Researcher: The surface this antibody Fv covers is mainly a helix and the loop after it, on a DUF4936 domain-containing protein from unclassified Burkholderiales.

The target sequence is MFIYFRLTGSRATEALQRLGAMQADLRARHPGLTARLLARTDSQDSTEPTWMEVYEHAHGLSEAFLADLRAAVQALPAGLIGPRHTESFAEFRLPTGHAT

The starting Fv is VH: EVQLVESGPALVKPTQTLTLTCSFSGFSLSDPGISISWIRQPPGKALEWLALIFYYSSKDYITYSSSLKTRLTISKDTSKSQVVLTMTNMDPVDTATYYCARTFFDENQNTNILELWGRGTLVTVSS VL: QPVLTQPPSASGTPGQRVTISCSGSSSNIGRFGVSWYQQVPGTAPKLLIYGNDKRPSGVPDRFSGSKSATSASLAISGLQSEDEADYYCAAFDDSLDSAAVFGGGTKLTVL

Folding the sequences together gives this model.
Amino acid sequence: MFIYFRLTGSRATEALQRLGAMQADLRARHPGLTARLLARTDSQDSTEPTWMEVYEHAHGLSEAFLADLRAAVQALPAGLIGPRHTESFAEFRLPTGHAT
Amino acid sequence: EVQLVESGPALVKPTQTLTLTCSFSGFSLSDPGISISWIRQPPGKALEWLALIFYYSSKDYITYSSSLKTRLTISKDTSKSQVVLTMTNMDPVDTATYYCARTFFDENQNTNILELWGRGTLVTVSS
Amino acid sequence: QPVLTQPPSASGTPGQRVTISCSGSSSNIGRFGVSWYQQVPGTAPKLLIYGNDKRPSGVPDRFSGSKSATSASLAISGLQSEDEADYYCAAFDDSLDSAAVFGGGTKLTVL
Repeated sequence: MFIYFRLTGSRATEALQRLGAMQADLRARHPGLTARLLARTDSQDSTEPTWMEVYEHAHGLSEAFLADLRAAVQALPAGLIGPRHTESFAEFRLPTGHAT
Repeated sequence: EVQLVESGPALVKPTQTLTLTCSFSGFSLSDPGISISWIRQPPGKALEWLALIFYYSSKDYITYSSSLKTRLTISKDTSKSQVVLTMTNMDPVDTATYYCARTFFDENQNTNILELWGRGTLVTVSS
Repeated sequence: QPVLTQPPSASGTPGQRVTISCSGSSSNIGRFGVSWYQQVPGTAPKLLIYGNDKRPSGVPDRFSGSKSATSASLAISGLQSEDEADYYCAAFDDSLDSAAVFGGGTKLTVL
């Protein structure tokens, strides 16, 4: 699951601390969860940067995780991040022609 | 079936403390992402948000209207499926219908949505 | 004064399309999603639109929402007599540190 959003650049340090702590808590509550936070590198807008949350789980993202994520975002300081745009993807099984 | 019902006094004297109870069924405040809000509406006037409570990661989170924060206290009793709002130092301008509502947080739009409302209870503040 | 501004009234005849506006600022509608509530006189409000344009289950598709910049709009097509109600917009406001702010409401009359 990929979630991109914009934020006010002057709050970026606070956002990194809060979102980092949020994702650490989610990983602790949901064993096997992969959670990453990325910044868009091809943007010139330092006043409103674009970031992305990435969530993955080998068995798919559970309804329990989705509910926790919703509450975790609600618990962030008001206005810390802008609207979040969510896109869900499934990984292709790529052909393997080589020994692992 | 999901239901919310407000209860409390219909008449309160100025300076008294108002205590309202929201009794709900069909869901639990222990479920992550579930919130309860209080809203009021003075007769013939607009809606005003008062308070919100939700549970996440072994902690209760509470938000109050900034203009009323010093007068409001919200708490929950999960075992009774109840949320209680207390408002101190009541004044005739606080006469309103008081609603509790189940709140859904849209984590994409970063906004709270009042998904399901109770019937409301009219509280009159008069000597 | 309400943070979100709505016309105090609107009217239409059955079958017409009516729109209700909600004007805000960059601290609310400009950054956060808009919801709309219908309140029939003497009843509790009911959720009509959320996330700017989404309808919950049981809301007819003749109700639609939209947002542009710092303004939102509720449209009612095929107007019916039961649509006579008060309509409120709502959004989060970053400057007020409030979980929600409401518009002043619009009384819709079906003629």

Modeller: All structures and outcomes here are computed, with no measured affinities behind them. Numbering runs sequentially along each chain; residues marked VH or VL are the binder's, and the rest are the target's. Each variant is compared with the incumbent, the best design so far.

Researcher: VH N110 in CDR-H3 hydrogen-bonds to the backbone of I81 and G82. Is VH N110Q worth it?

Modeller: Probably, yes. A gain in binding is predicted, and this becomes the incumbent. The glutamine gives up those bonds and rests against I81, so its extra length may suit lying along the loop.

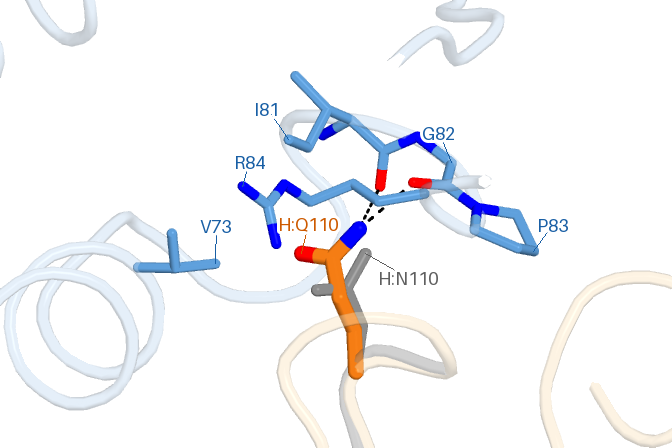
VH N110Q near I81, G82 and P83, with the old side chain gray, the new one orange and target residues blue. Only one of the repeated predictions is pictured each time, with dashes for its possible hydrogen bonds; some don't hold up in repeat predictions, and the text doesn't count them.

Researcher: VH Y56 in CDR-H2 hydrogen-bonds to D25 and lies on A71 and A72. Can VH Y56Q be regarded as beneficial?

Modeller: No, it is predicted to be severely detrimental, and no reliable pose emerges. Glutamine can hydrogen-bond, but probably cannot cover the helix's small alanines as a flat ring does.

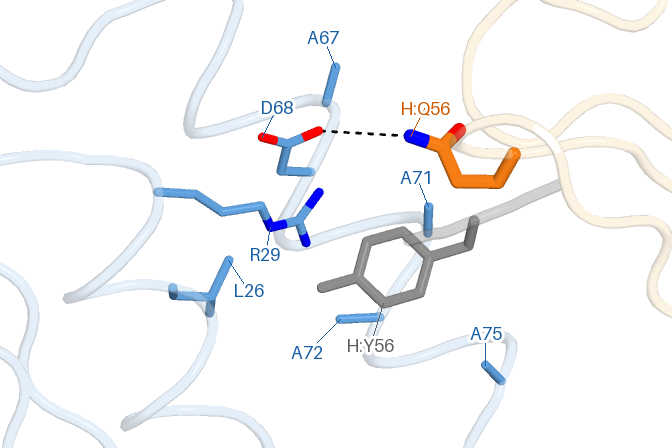
VH Y56Q with D68, A71 and A72.

Researcher: VH S35 in CDR-H1 only grazes Q74. Will VH S35Y let the binder engage more strongly?

Modeller: No, far less strongly by prediction, with no dependable placement on the target. There may be no room for a ring here.

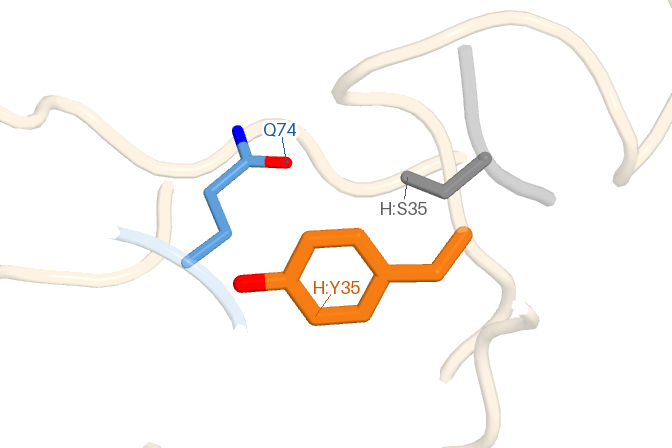
VH S35Y beside Q74.

Researcher: VH N112 in CDR-H3 brushes Q74, and VL D94 in CDR-L3 has no lasting contact. Are VH N112Y and VL D94S worth making together?

Modeller: Probably, yes. Binding is predicted to improve, and both are kept. The tyrosine leans on Q74, the serine still has no stable partner, and VH Y56 trades D25 for hydrogen bonds to R29 and D68. The ring's added surface may help, but neither substitution can be credited alone.

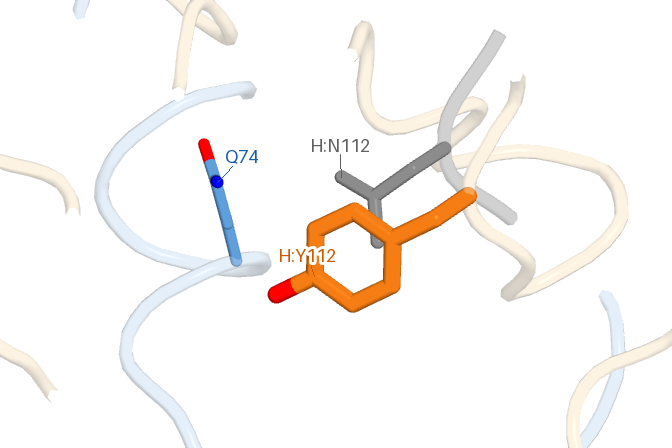
VH N112Y beside Q74.

Researcher: VH E107 in CDR-H3 lies against R70 and V73 and forms a salt bridge with R70, while VH Y112 rests on Q74. Is VH E107D with VH Y112V beneficial?

Modeller: No, the pair is predicted to be highly detrimental, leaving the pose uncertain. The acid shortens and the ring disappears at once, so this variant cannot separate their effects.

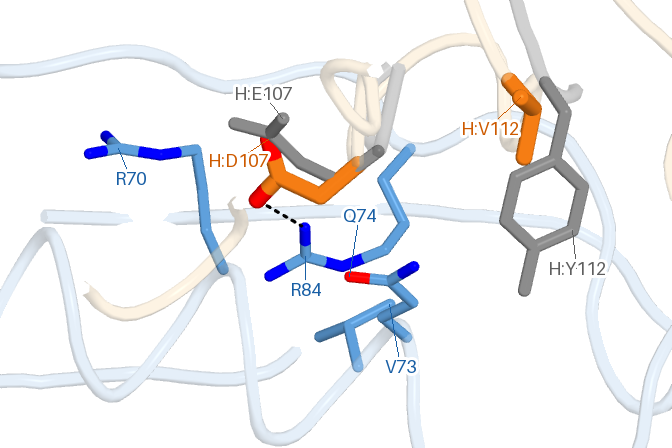
VH E107D and VH Y112V with R70, V73, Q74 and R84.

Researcher: VL F92 in CDR-L3 sits against A78 and G79. Will VL F92V strengthen engagement?

Modeller: Yes, stronger binding is predicted, and it joins the incumbent. Valine only skims those residues, but VL R31 gains a salt bridge with E48, and VH Y56 settles against D68, leaving R29 and A72. VH P32 lets go of A67. A somewhat smaller side chain may let the Fv seat differently.

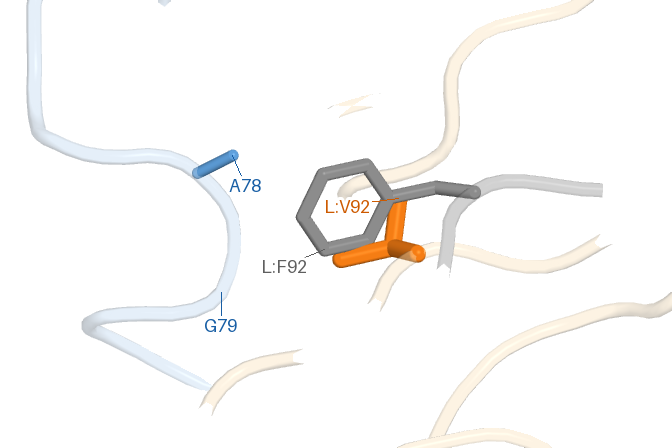
VL F92V with A78 and G79.

Researcher: VH F105 in CDR-H3 covers V73 and Q74, and VL D97 in CDR-L3 forms a salt bridge with R11. Is VH F105L plus VL D97E worthwhile?

Modeller: Probably not; binding is predicted to fall. Leucine keeps Q74 but loses V73. Glutamate keeps the salt bridge and lies against R11, but comes close to the like-charged E14. Either could be the cost.

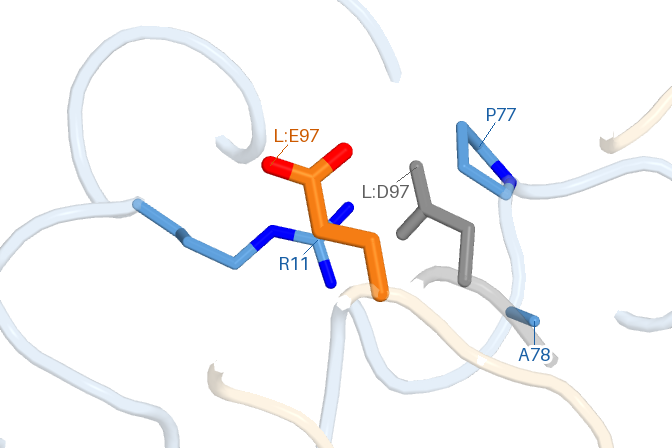
VL D97E with R11, P77 and A78.

Researcher: VL S94 by now makes a backbone hydrogen bond to R11 and rests on G79. Can VL S94A be considered beneficial?

Modeller: No, the predicted loss is large. The R11 bond goes, G79 is hardly touched, and VH Y56 shifts back toward R29 and A72. Since the lost bond involves backbone, the hydroxyl may act indirectly, by holding the loop's shape.

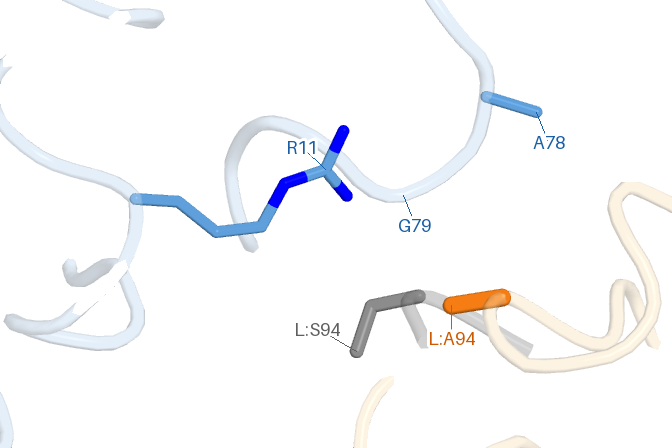
VL S94A with R11, A78 and G79.

Researcher: VH F54 in CDR-H2 lies over Q74 and A75, and VH Q109 in CDR-H3 grazes P83. Will VH F54A with VH Q109S engage more strongly?

Modeller: No, less strongly in the prediction. Alanine leaves A75 and scarcely reaches Q74, while serine still grazes P83. Lost cover on the helix is a plausible cause, though it is not isolated.

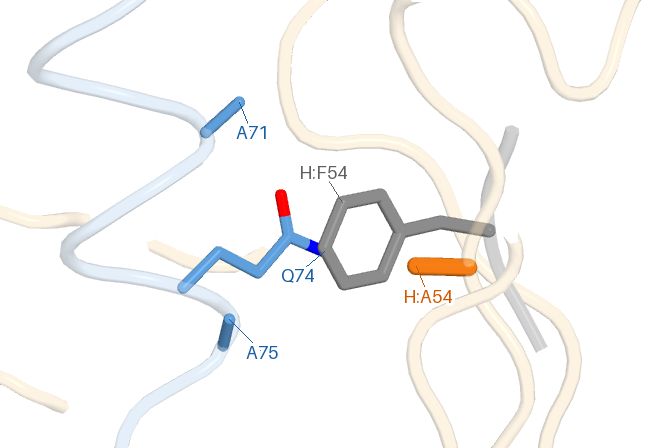
VH F54A with A71, Q74 and A75.

Researcher: VH F105 is still on V73 and Q74, and VL S98 in CDR-L3 just brushes A78. What about VH F105H with VL S98N: worth it?

Modeller: Probably not; binding is predicted to fall sharply. Without a trustworthy pose, there are no contacts to show which substitution is responsible.

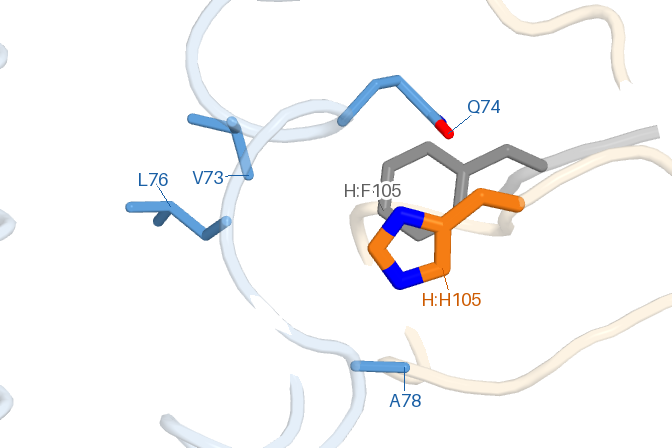
VH F105H with V73, Q74, L76 and A78.

Researcher: VL V92 only skims A78 and G79. Is VL V92A beneficial for engagement?

Modeller: No, it is modelled as very detrimental. Alanine has no lasting target contact, VH Y56 loses its bonds to D68, and VH Q110 leaves I81. The position seems to need intermediate bulk, perhaps to support the neighbouring loops.

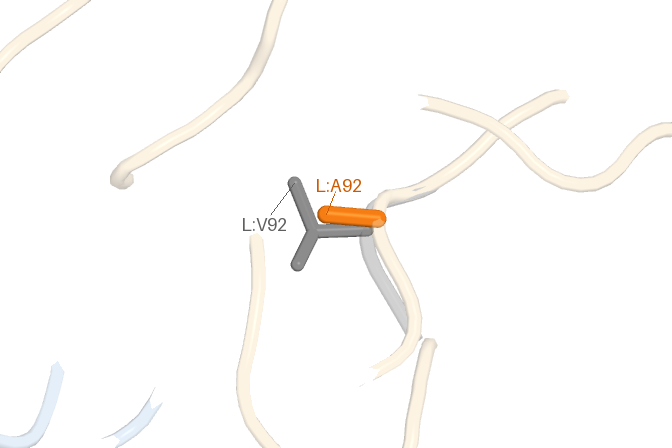
VL V92A, with the old binder laid onto the new pose and no target residue close enough to draw.

Researcher: Back to VH F105, on V73 and Q74. Will VH F105H alone let the binder engage more strongly?

Modeller: Yes, more strongly by prediction, and it is carried forward. Histidine keeps both contacts and adds a hydrogen bond to R70 involving backbone. VH G33 gains one to Q74, and VL F32 reaches G82. A compact polar ring seems to suit this partly polar patch. The earlier loss therefore points to VL S98N, or to that combination.

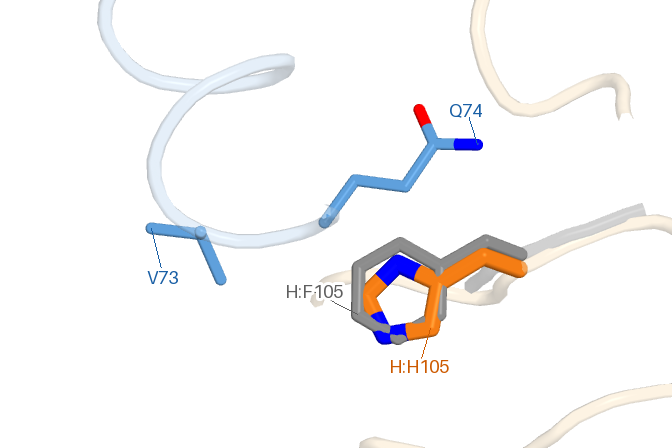
VH F105H with V73 and Q74.

Researcher: VH Y56 now lies on A67, D68 and A71, hydrogen-bonding to the backbone of the first two and to the D68 side chain. Is VH Y56E worth it?

Modeller: Probably not; a steep drop in binding is predicted. Glutamate keeps only A71, and the bonds from VH G33 and VH H105 disappear. As with glutamine, the missing ring probably matters, and an acid near D68 may add repulsion.

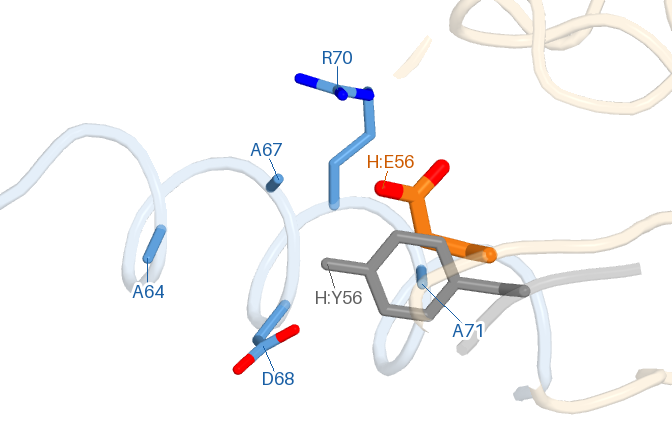
VH Y56E with A67, D68 and A71.

Researcher: VH F104 in CDR-H3 grazes R70, while VH E107 lies against that arginine and pairs with its charge. Is VH F104Y with VH E107D beneficial?

Modeller: No, it is predicted to be inconsequential, so the incumbent stays. Tyrosine hydrogen-bonds to R70, and aspartate still touches R70 but moves its salt bridge to R84. The shorter acid is tolerated in this setting, which casts some suspicion on VH Y112V in the earlier pair.

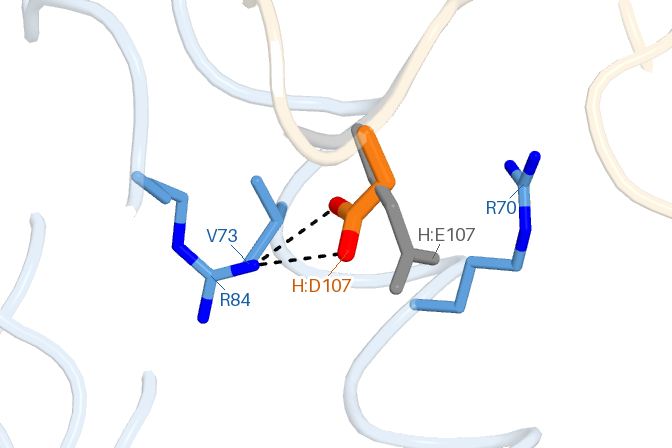
VH E107D with R70, V73 and R84.

Researcher: VH G33 in CDR-H1 has its backbone hydrogen bond to Q74. Will VH G33E strengthen engagement?

Modeller: No, much weaker binding is expected. Glutamate lies against R70 without a salt bridge, the Q74 bond goes, and VH H105 loses its R70 bond and V73 contact. Glycine probably permits a close approach that this side chain obstructs.

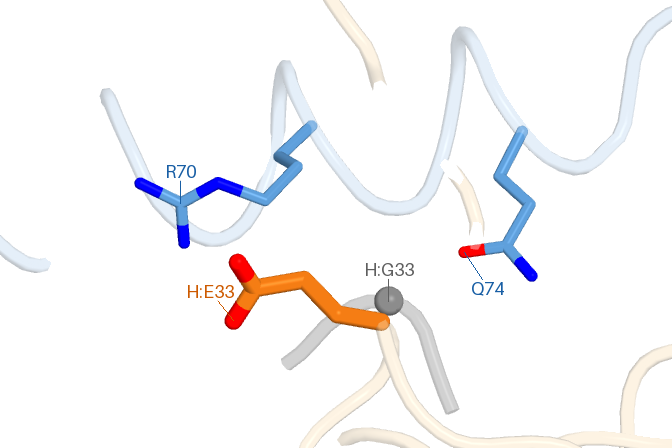
VH G33E with R70 and Q74.

Researcher: VH N108 in CDR-H3 pairs backbone to backbone with R84. Is VH N108D worthwhile?

Modeller: Not for binding; essentially no change is expected, and it is not kept. The same bond persists, presumably because it needs neither side chain, and the new charge finds no salt bridge.

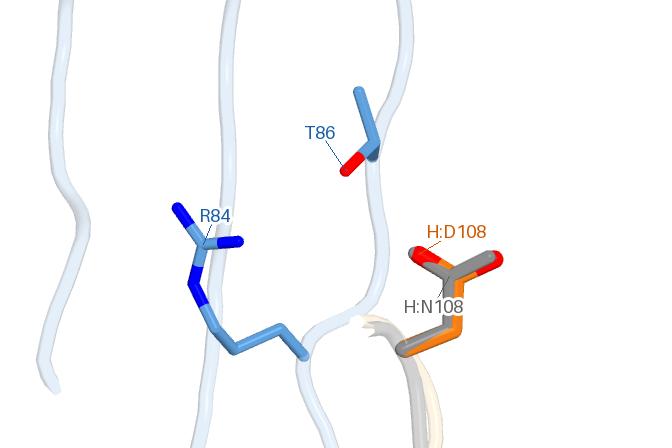
VH N108D with R84 and T86.

Researcher: VH I34 in CDR-H1 makes only glancing contact with Q74. Can VH I34L be regarded as beneficial?

Modeller: No, it makes little predicted difference, and the incumbent stands. Leucine is similar in size and just as marginal to the interface.

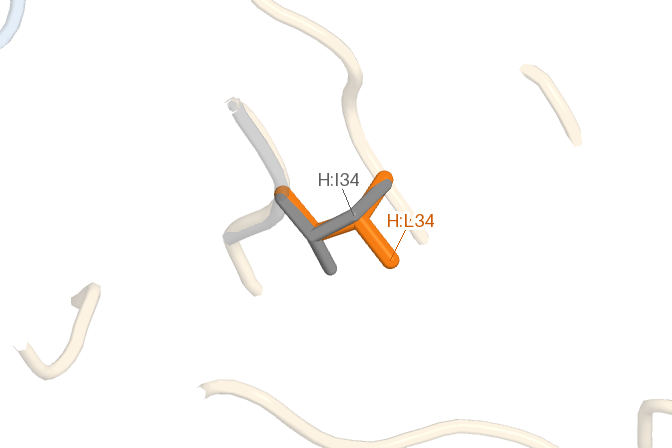
VH I34L, with no target residue close enough to draw.

Researcher: VH F54 still covers Q74 and A75, and VH Q109 grazes P83. Will VH F54L with VH Q109S engage more strongly?

Modeller: No, far less strongly in the model. Both positions keep their contacts, yet VH Y56 loses A67 and its bond to the D68 side chain, and VH H105 loses its R70 bond. The ring may help position its neighbours, but both VH F54 variants include VH Q109S, so the blame stays unresolved.

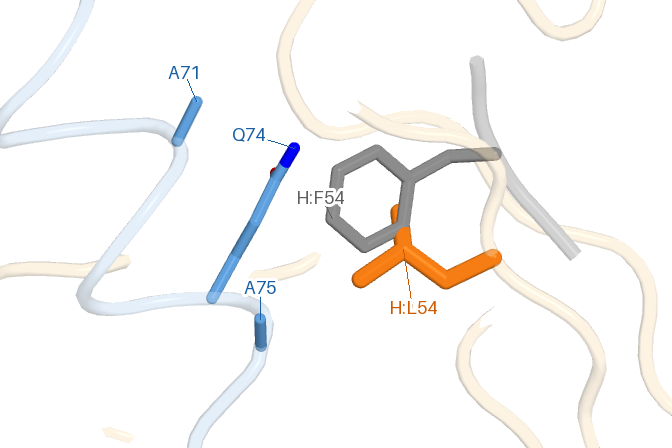
VH F54L with A71, Q74 and A75.

Researcher: Which design comes out best overall?

Modeller: The one carrying VH F105H, VH N110Q, VH N112Y, VL F92V and VL D94S. It is predicted to bind far better than the start, with a confidently modelled interface.

Its sequence is VH: EVQLVESGPALVKPTQTLTLTCSFSGFSLSDPGISISWIRQPPGKALEWLALIFYYSSKDYITYSSSLKTRLTISKDTSKSQVVLTMTNMDPVDTATYYCARTFHDENQQTYILELWGRGTLVTVSS VL: QPVLTQPPSASGTPGQRVTISCSGSSSNIGRFGVSWYQQVPGTAPKLLIYGNDKRPSGVPDRFSGSKSATSASLAISGLQSEDEADYYCAAVDSSLDSAAVFGGGTKLTVL

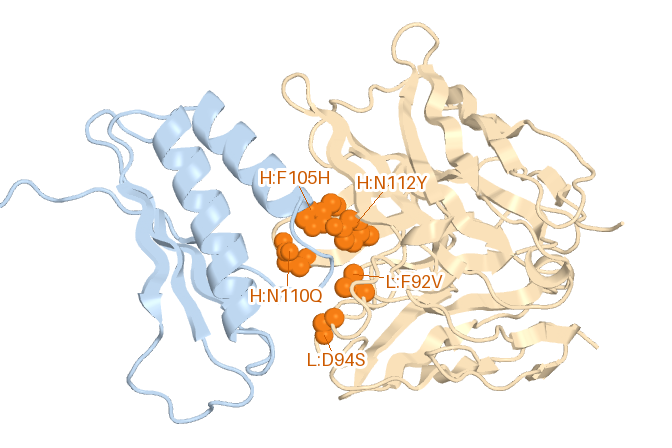
The whole final complex, with the target pale blue, the binder pale orange and side chains that differ from the start as orange spheres.

Researcher: So what does this target want from a binder?

Modeller: Along the helix from A67 to A75, the predictions favor rings: tyrosine at VH 56, histidine at VH 105 and probably phenylalanine at VH 54, with glycine at VH 33 allowing a close fit. An acid at VH 107 meets R70 or R84. Along the following loop, they favor glutamine at VH 110, backbone pairing at VH 108, serine at VL 94, a mid-sized valine at VL 92 and, less certainly, tyrosine at VH 112, which ends up on A78. VL R31 and VL D97 complement the charges of E48 and R11.

The predictions argue against a bulky ring at VH 35, glutamate at VH 33, flexible polar replacements for VH Y56, and trimming VL 92 or VL 94 to alanine.